# A nanobody against ribosomal protein uS9

A lone glutamine stands amid a run of glycines in a surface loop of uS9, a protein of the small ribosomal subunit. That loop, the neighbouring strands and the N-terminal tail formed the site for a nanobody that was varied one mutant at a time. All structures and effects on binding described here were computed, and however reasonable they seem, none was measured.

Target sequence: MAEKITQYLGTGRRKTSVARVRLIPGGQGVEINGKAMDEYFGGRAILSRIVEQPLALTETLNKFAVKVNVVGGGNSGQAGAIRHGVARALLLADESLKEALREAGFLTRDSRMVERKKYGKKKARRSPQFSKR

Starting nanobody, numbered sequentially along the chain: QVQLVESGGGVVQAGGSLRLSCAASGSTSSITNMAWYRQAPGNVRRLVAAISTSSGKTNYEDSVRGRFTISRDNAENTVSLQMNSLKPEDTAIYYCNVLWRGAEPGEYYRSWGQGTQVTVSS

A model of the two together, with the target as the first chain:
Amino acid sequence: MAEKITQYLGTGRRKTSVARVRLIPGGQGVEINGKAMDEYFGGRAILSRIVEQPLALTETLNKFAVKVNVVGGGNSGQAGAIRHGVARALLLADESLKEALREAGFLTRDSRMVERKKYGKKKARRSPQFSKR
Amino acid sequence: QVQLVESGGGVVQAGGSLRLSCAASGSTSSITNMAWYRQAPGNVRRLVAAISTSSGKTNYEDSVRGRFTISRDNAENTVSLQMNSLKPEDTAIYYCNVLWRGAEPGEYYRSWGQGTQVTVSS
């Protein structure tokens, strides 16, 4: 008997790439546009690792089958978009993962923005001490 | 639209082996993952082993790792579970499961077999 399943949807974006990510409980493996992830990225392990980062961080690699439809951009932008979508879908699956995903910068479409805000802009909403210039 | 038939269950002494088999029919090209689950009396159904049809990657519940092996025959759409060094704790109804894509975008379904009893006597 077939049953329609629960799945968690996350949309991710990076540059011109848009990824629609589905996390399906009770499986494993990443498929991108109908292909195994390693095949999709032509064996470029760094891109596969980028996609898996939120799942590895949260120890959920073996808890979900991951299904992705992605369009736009090149493979590097697509990997970033997928990572972003995976993180957002993980948050829907388990809210308690929010702090870990946020600290790693996976919930923003550009992780460099999170690092930059963290270190360089203590004065973003205060009067700068150098404003007399 | 995917039907599953399990076989291979039975009664075996502790330390013995069994091989479960599950044949899929119907819309088998849409299957993306195949798995075995088990349910002991009074407990919930839990994943035992799974295999991806696209990558061939497998995963196992910790308690069966090293003793059980999931495998897939691409030509016959069959998934098998080789169970070695069986323990009384492995006694359960074992269910074949597949994840498959439906006709519409974003539609995914699971199909379950009827289950096969495995009993490991001490």
């Amino acid at each position: 008997m077939a049953e329609k399943i629960t799945q968690y949807l996350g949309t991710g974006r990076r540059k011109t790439s848009v990824a629609r990510v589905r996390l399906i409980p009770g499986g494993q493996g990443v498929e991108i546009n109908g292909k195994a992830m390693d095949e999709y990225f032509g064996g470029r392990a760094i891109l596969s690792r980028i996609v898996e980062q939120p799942l590895a961080l949260t120890e959920t690699l073996n808890k979900f089958a991951v299904k992705v439809n992605v369009v736009g951009g090149g493979n590097s932008g697509q990997a970033g978009a997928i990572r972003h979508g995976v993180a957002r879908a993980l948050l829907l699956a388990d809210e308690s993962l929010k702090e870990a995903l946020r600290e790693a910068g996976f919930l923003t479409r550009d992780s460099r923005m999170v690092e930059r805000k963290k270190y360089g802009k203590k004065k973003a909403r205060r009067s700068p001490q150098f404003s007399k210039r | 639209q995917v039907q599953l038939v399990e076989s291979g269950g039975g009664v075996v002494q502790a330390g013995g082996s069994l091989r479960l088999s599950c044949a899929a029919s119907g819309s088998t090209s849409s299957i993306t993952n195949m798995a075995w689950y088990r349910q002991a009396p009074g407990n919930v159904r839990r994943l035992v082993a799974a295999i991806s049809t696209s990558s061939g990657k497998t995963n196992y519940e910790d308690s069966v790792r090293g003793r059980f092996t999931i495998s897939r025959d691409n030509a016959e759409n069959t998934v098998s579970l080789q169970m070695n060094s069986l323990k009384p704790e492995d006694t359960a109804i074992y269910y074949c499961n597949v994840l498959w894509r439906g006709a519409e975008p974003g539609e995914y379904y699971r199909s379950w077999g009827q289950g096969t009893q495995v009993t490991v006597s001490s």

At the outset, the nanobody's CDR1 and CDR2 met the target's Q28 and E31, while CDR3 lay across its I5 and I24. Each mutant was made from, and compared with, the best design to that point, called the current lead.

## The glycine-rich loop and the N-terminal tail

The first mutant, N59S with Y109L, was predicted to boost binding. In CDR2, serine kept the asparagine's packing on target Q28 and N62. In CDR3, leucine settled against target A2, where tyrosine had only grazed the tail. That closer fit may explain the gain, although the mutations were not separated. Both entered the current lead.

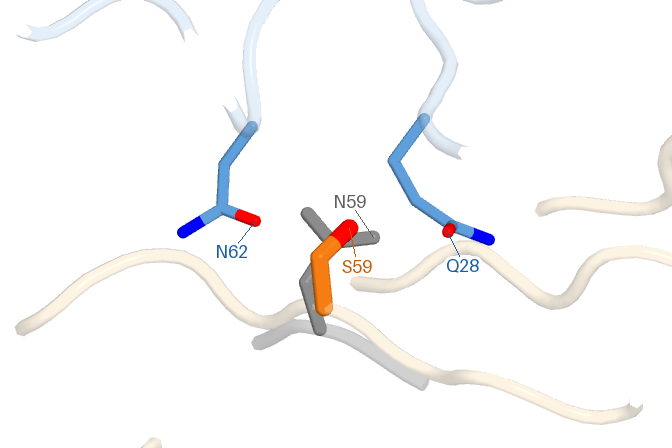
N59S beside target Q28 and N62, with the old side chain gray, the new one orange and target residues blue. In every panel, a dashed line is a polar contact in that particular model; the text goes by what most predictions agree on, which may be fewer bonds.

S59L with L99V was predicted to diminish binding. Leucine 59 added target G27 to its contacts, and valine 99 in CDR3 added target I5 to I24. However, the nanobody's N33 lost its hydrogen bond to the target Q28 backbone, a loss the extra packing perhaps could not offset.

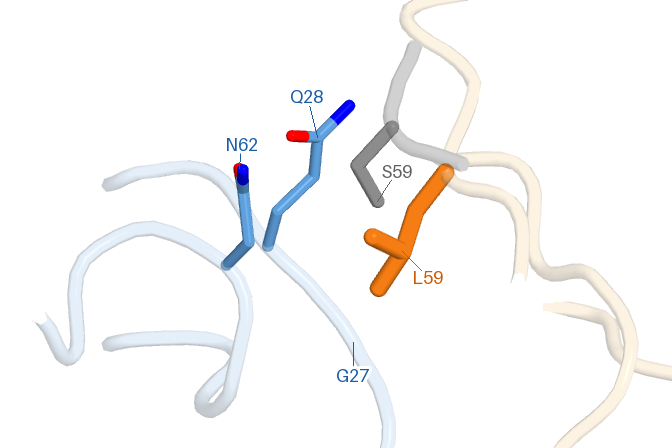
S59L with target G27, Q28 and N62.

R110H, in CDR3, was predicted to be harmful. Histidine preserved the backbone pairing with target E3 and the packing on I5, but not arginine's hydrogen bonds to the backbone of target P25 and G26. It was probably too short to bridge tail and loop.

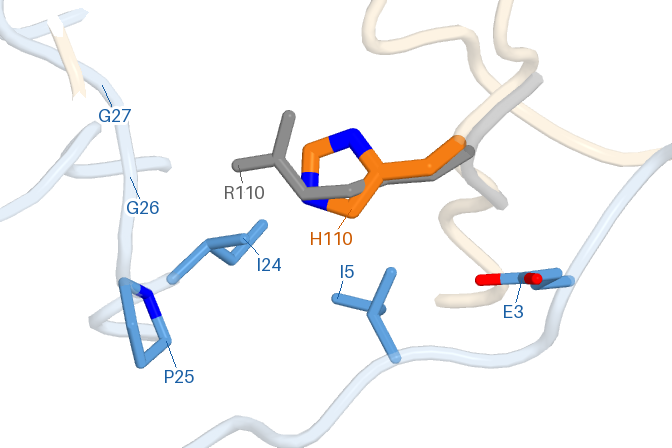
R110H among target E3, I5, P25 and G26.

## The strand surface and its margins

Y108L with L109S made the nanobody far less likely to bind, by the model. Tyrosine 108 in CDR3 had covered target I5, R22, I24 and K67, and leucine fell short of K67. Serine 109 and the nanobody's W100 also came away from target A2, so packing thinned on strands and tail alike.

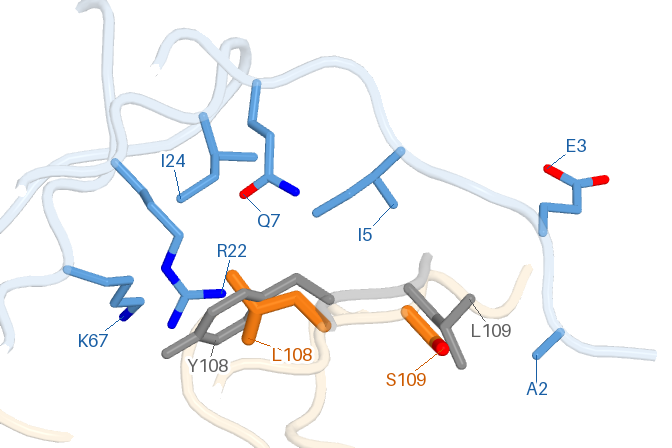
Y108L and L109S near target A2, I5, R22, I24 and K67.

Combining S59H, G106W and L109W was predicted to diminish binding sharply. Histidine hydrogen-bonded to target N62 but left Q28. Tryptophan 106 packed on target R22 as its backbone bond moved from R22 to Q7, and tryptophan 109 shifted from target A2 to E3 and K4. Nanobody L47 and W100 lost their packing too, suggesting that the added bulk displaced neighbours.

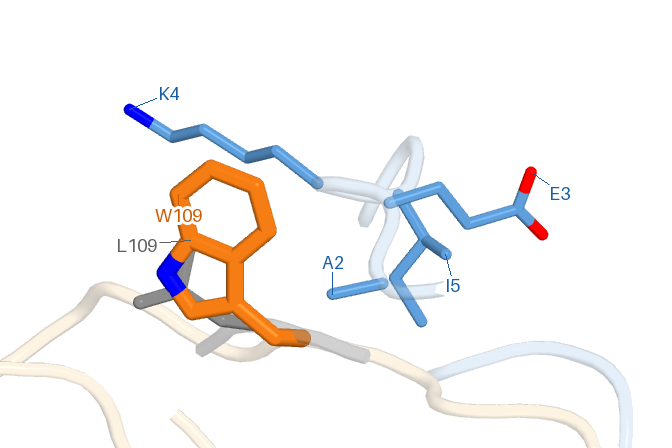
L109W along target A2, E3, K4 and I5.

S55N, L99I and Y108A together were predicted to be very harmful. No reliable binding arrangement emerged, so the new contacts were unknown. Serine 55 had only brushed target A36 and leucine 99 had rested on I24, which left removal of the broadly packed tyrosine as the likeliest cause.

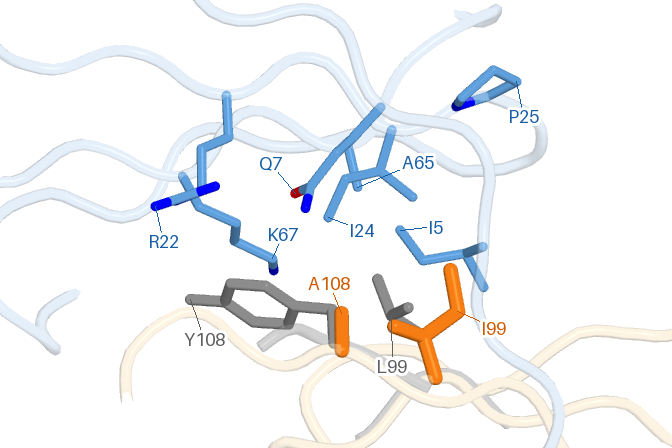
Y108A and L99I, laid onto the earlier pose, near target I5, I24 and K67.

The mutant carrying S59G, L109D and R110N was much less likely to bind, by the model. Glycine slackened the contact with target Q28 and N62, aspartate abandoned A2, and asparagine no longer bonded to P25 and G26. Aspartate also brought a negative charge near target E3, possibly compounding these losses.

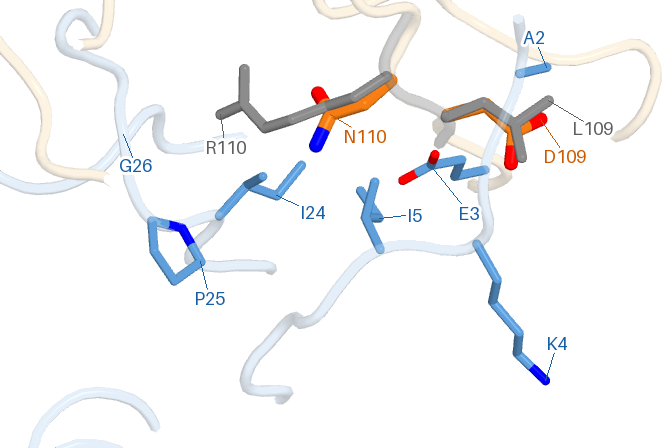
R110N and L109D near target A2, E3, P25 and G26.

A large drop in binding was predicted for T32A with A50P. Alanine 32 in CDR1 lacked the hydroxyl that had bonded to target K67, and nanobody N33 lost its bond to that lysine as well. Proline 50 pressed on target G27 and Q28, which alanine had only skimmed, and its rigid ring may have strained the CDR2 strand.

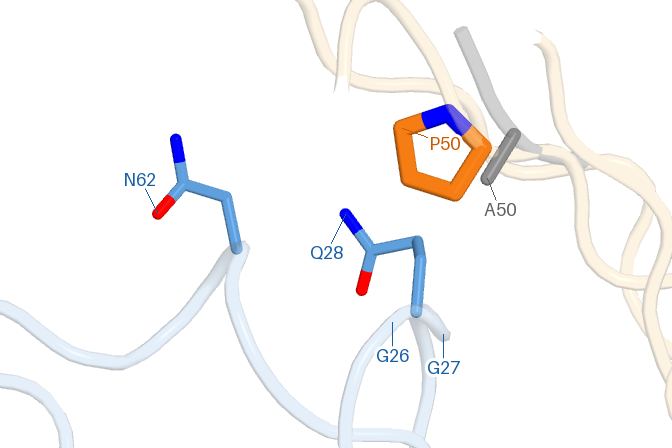
A50P facing target G26, G27 and Q28.

P105Y, G106E and Y108L were jointly predicted to be very harmful, and the complex could not be modelled with confidence. Proline 105 had made no lasting contact, but glycine 106 had bonded through its backbone to target R22. Losing that flexible residue along with the aromatic ring at 108 may have unsettled CDR3.

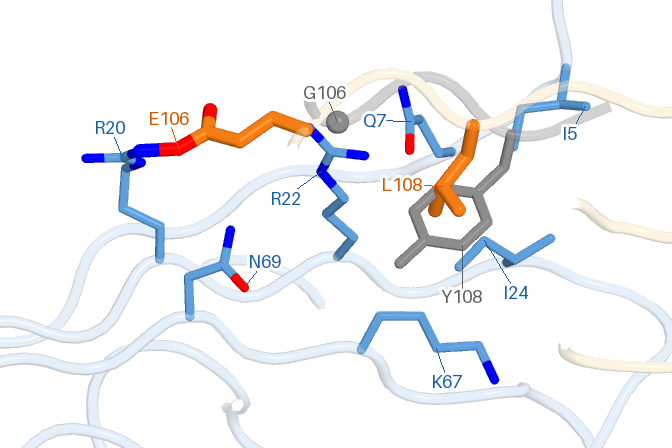
Y108L and G106E near target R22, I24 and K67.

## The rim around I24 and Q28

S54L, K57S and L99Q were predicted to boost binding. In CDR2, leucine 54 exchanged serine's hydrogen bond to target E31 for packing across E31, K35 and A36. Serine 57 gave up a salt bridge with target D38 but added a hydrogen bond to Q28. Glutamine 99 moved from target I24 to I5 and bonded to the P25 backbone, a natural partner for an amide.

Nanobody Y108 now paired with the target I5 backbone, while T32 and N33 released target K67. No single mutation could be credited, and all three passed into the current lead.

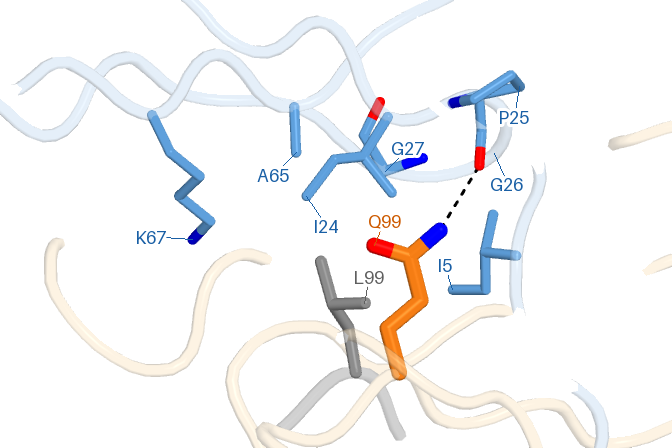
L99Q among target I5, I24 and P25.

Y108F was predicted to be harmless, leaving binding about the same. Phenylalanine retained the backbone pairing with target I5 and the packing on I24 and K67, implying that the ring mattered more than the hydroxyl. The current lead kept tyrosine.

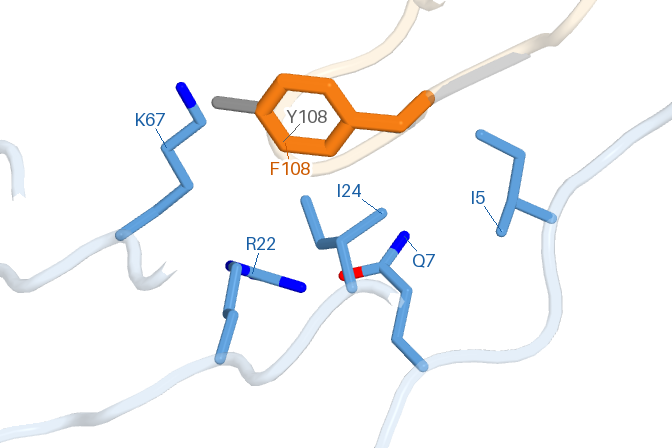
Y108F against target I5, I24 and K67.

With A50G alone, the nanobody was more likely to bind, by the model. Neither residue did more than graze the loop, but target Q28 gained hydrogen bonds with nanobody N33, S59 and the I51 backbone, while losing one with S57. Removing the methyl group probably gave the glutamine room to settle. This mutant became the current lead.

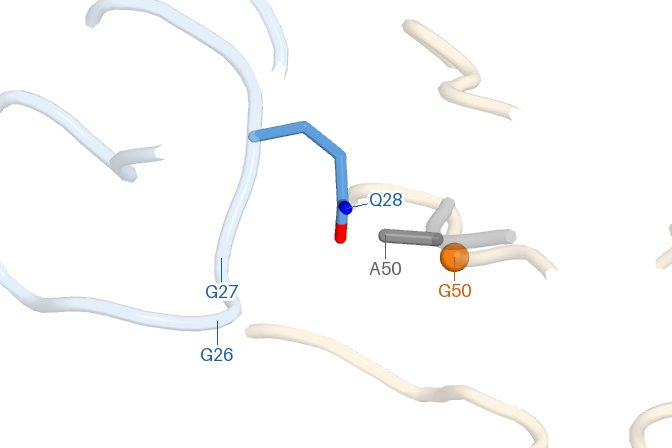
A50G beside target G26, G27 and Q28.

## CDR3 along the tail

W100I with L109F was predicted to leave binding essentially unchanged and was not retained. Isoleucine lost tryptophan's contact with target A2, while phenylalanine added A2 to the E3 and K4 already covered by leucine. One change may have compensated for the other.

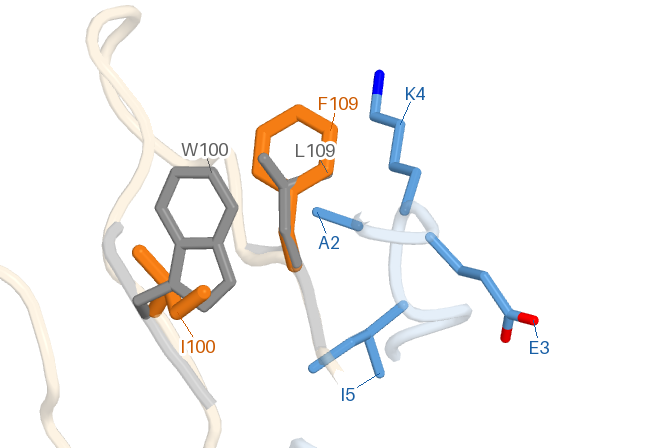
L109F and W100I along target A2, E3 and K4.

S55T, Q99F and R110N were predicted to diminish binding. Threonine packed more closely on target A36, and phenylalanine spread over I5, I24, G26 and G27. Yet the glutamine's bond to target P25 disappeared, as did the salt bridge that arginine 110 had by then formed with target E3. The new packing, and renewed bonds from CDR1 to target K67, apparently fell short of replacing them.

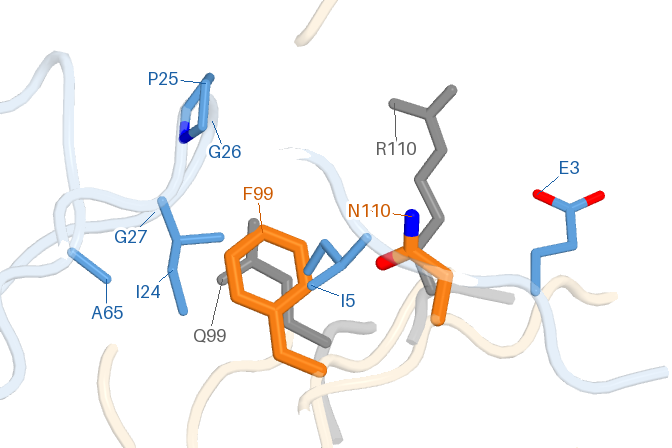
Q99F and R110N near target E3, I5, I24 and P25.

M34D, R101Y and R110D left the nanobody far less likely to bind, by the model, with no dependable pose. The arginines had formed salt bridges with target E31 and E3, respectively, and aspartate 110 would probably repel E3. Methionine 34 had scarcely met the target, but charge at this usually buried position could disturb the nanobody's fold.

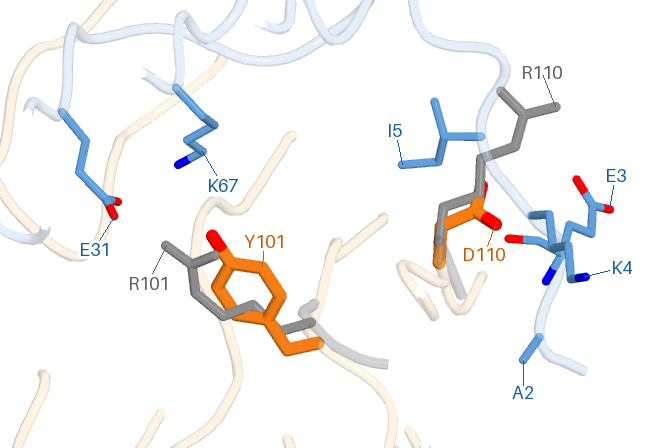
R110D and R101Y, laid onto the earlier pose, near target E3, E31 and K67.

## CDR2 and the surface around E31

S52D, L54R and G106S were predicted to be very harmful. Aspartate 52, like serine, made only glancing contact with the loop. Arginine 54 forfeited the leucine's packing and formed no salt bridge with target E31, while nanobody R101 lost its own. Serine 106 kept the backbone bond to target Q7 but not to R22. Arginine may have been ill-suited to a patch that includes the positive target K35.

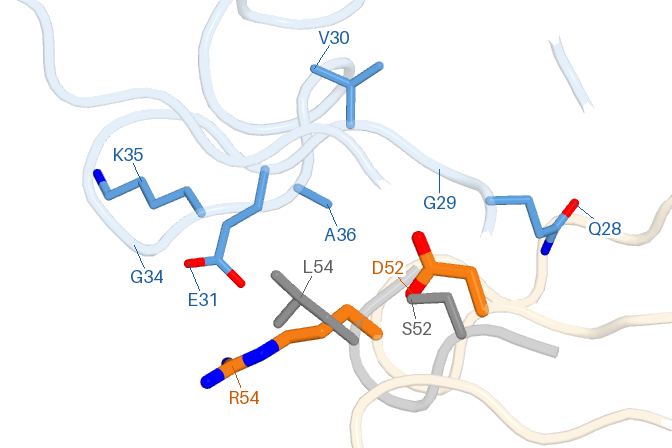
L54R and S52D near target Q28, E31, K35 and A36.

Binding was predicted to diminish with T32R, S52G and S57T. Positions 32 and 52 remained marginal to target K67 and Q28, respectively, and threonine 57 improved packing on Q28 and G29. The cost seemed to lie elsewhere, as nanobody R101 parted from target E31 and G106 from target R22.

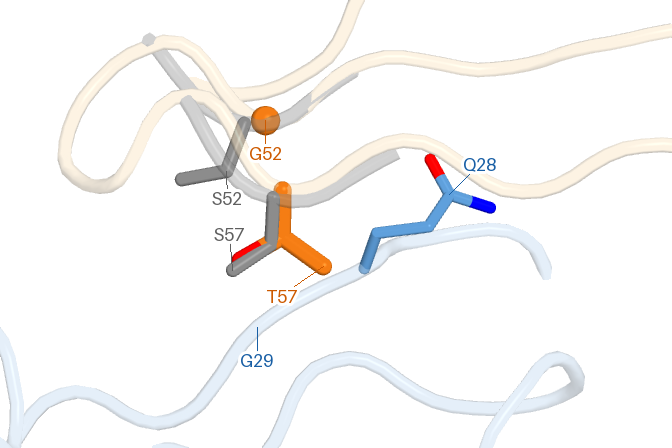
S57T and S52G beside target Q28 and G29.

S52F, G106E and Y108F made binding far less likely, by the model. The nanobody adopted a different pose, with phenylalanine 52 on target Q53 and A56, glutamate 106 salt-bridged to target R14 and K15, and phenylalanine 108 on target I50. Since Y108F alone had been tolerated, the changes at 52 and 106 were the stronger suspects.

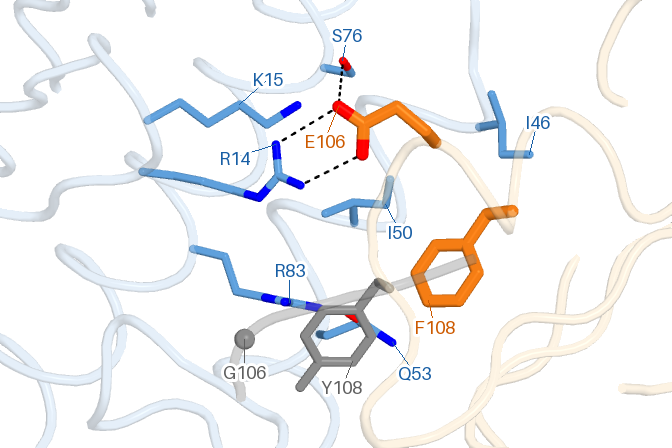
Y108F and G106E, with the old binder laid onto the new pose, near target R14, K15 and I50.

## The whole interface

The best design carried A50G, S54L, K57S, N59S, L99Q and Y109L. It was far more likely to bind than the starting nanobody, by the model, and its interface was predicted with confidence.

Final sequence: QVQLVESGGGVVQAGGSLRLSCAASGSTSSITNMAWYRQAPGNVRRLVAGISTLSGSTSYEDSVRGRFTISRDNAENTVSLQMNSLKPEDTAIYYCNVQWRGAEPGEYLRSWGQGTQVTVSS

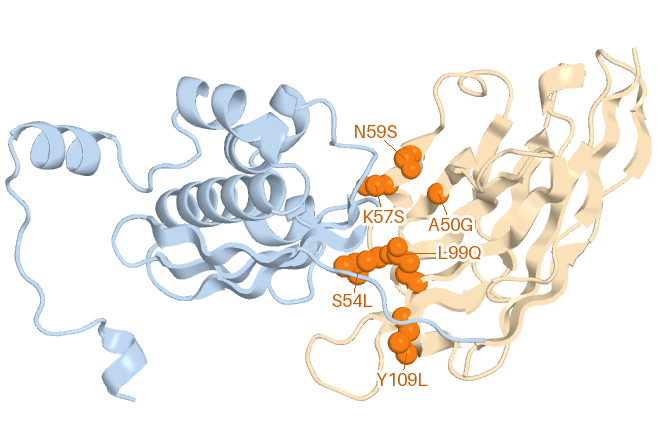
The final complex, with the target pale blue, the nanobody pale orange and side chains that differ from the start as orange spheres.

The predictions favored a binder that gave target Q28 room and polar partners, with glycine at nanobody position 50, asparagine at 33 and serine at 59. In CDR3, they favored an aromatic ring at 108 over target I24 and K67, and arginine at 110 to engage target E3 and I5. Designs also fared best with arginine 101 paired to target E31, glycine at 106, and nonpolar cover for the tail at 109. Leucine 54 on target K35 and A36 and glutamine 99 at the P25 backbone fitted well, though they were only introduced together.

The changes to avoid were shortening arginine 110, removing the ring at 108 and, on the evidence of combined mutants, adding bulk or acidic side chains at 52 and 106. Extra packing was generally not predicted to help when it came at the expense of existing hydrogen bonds or salt bridges.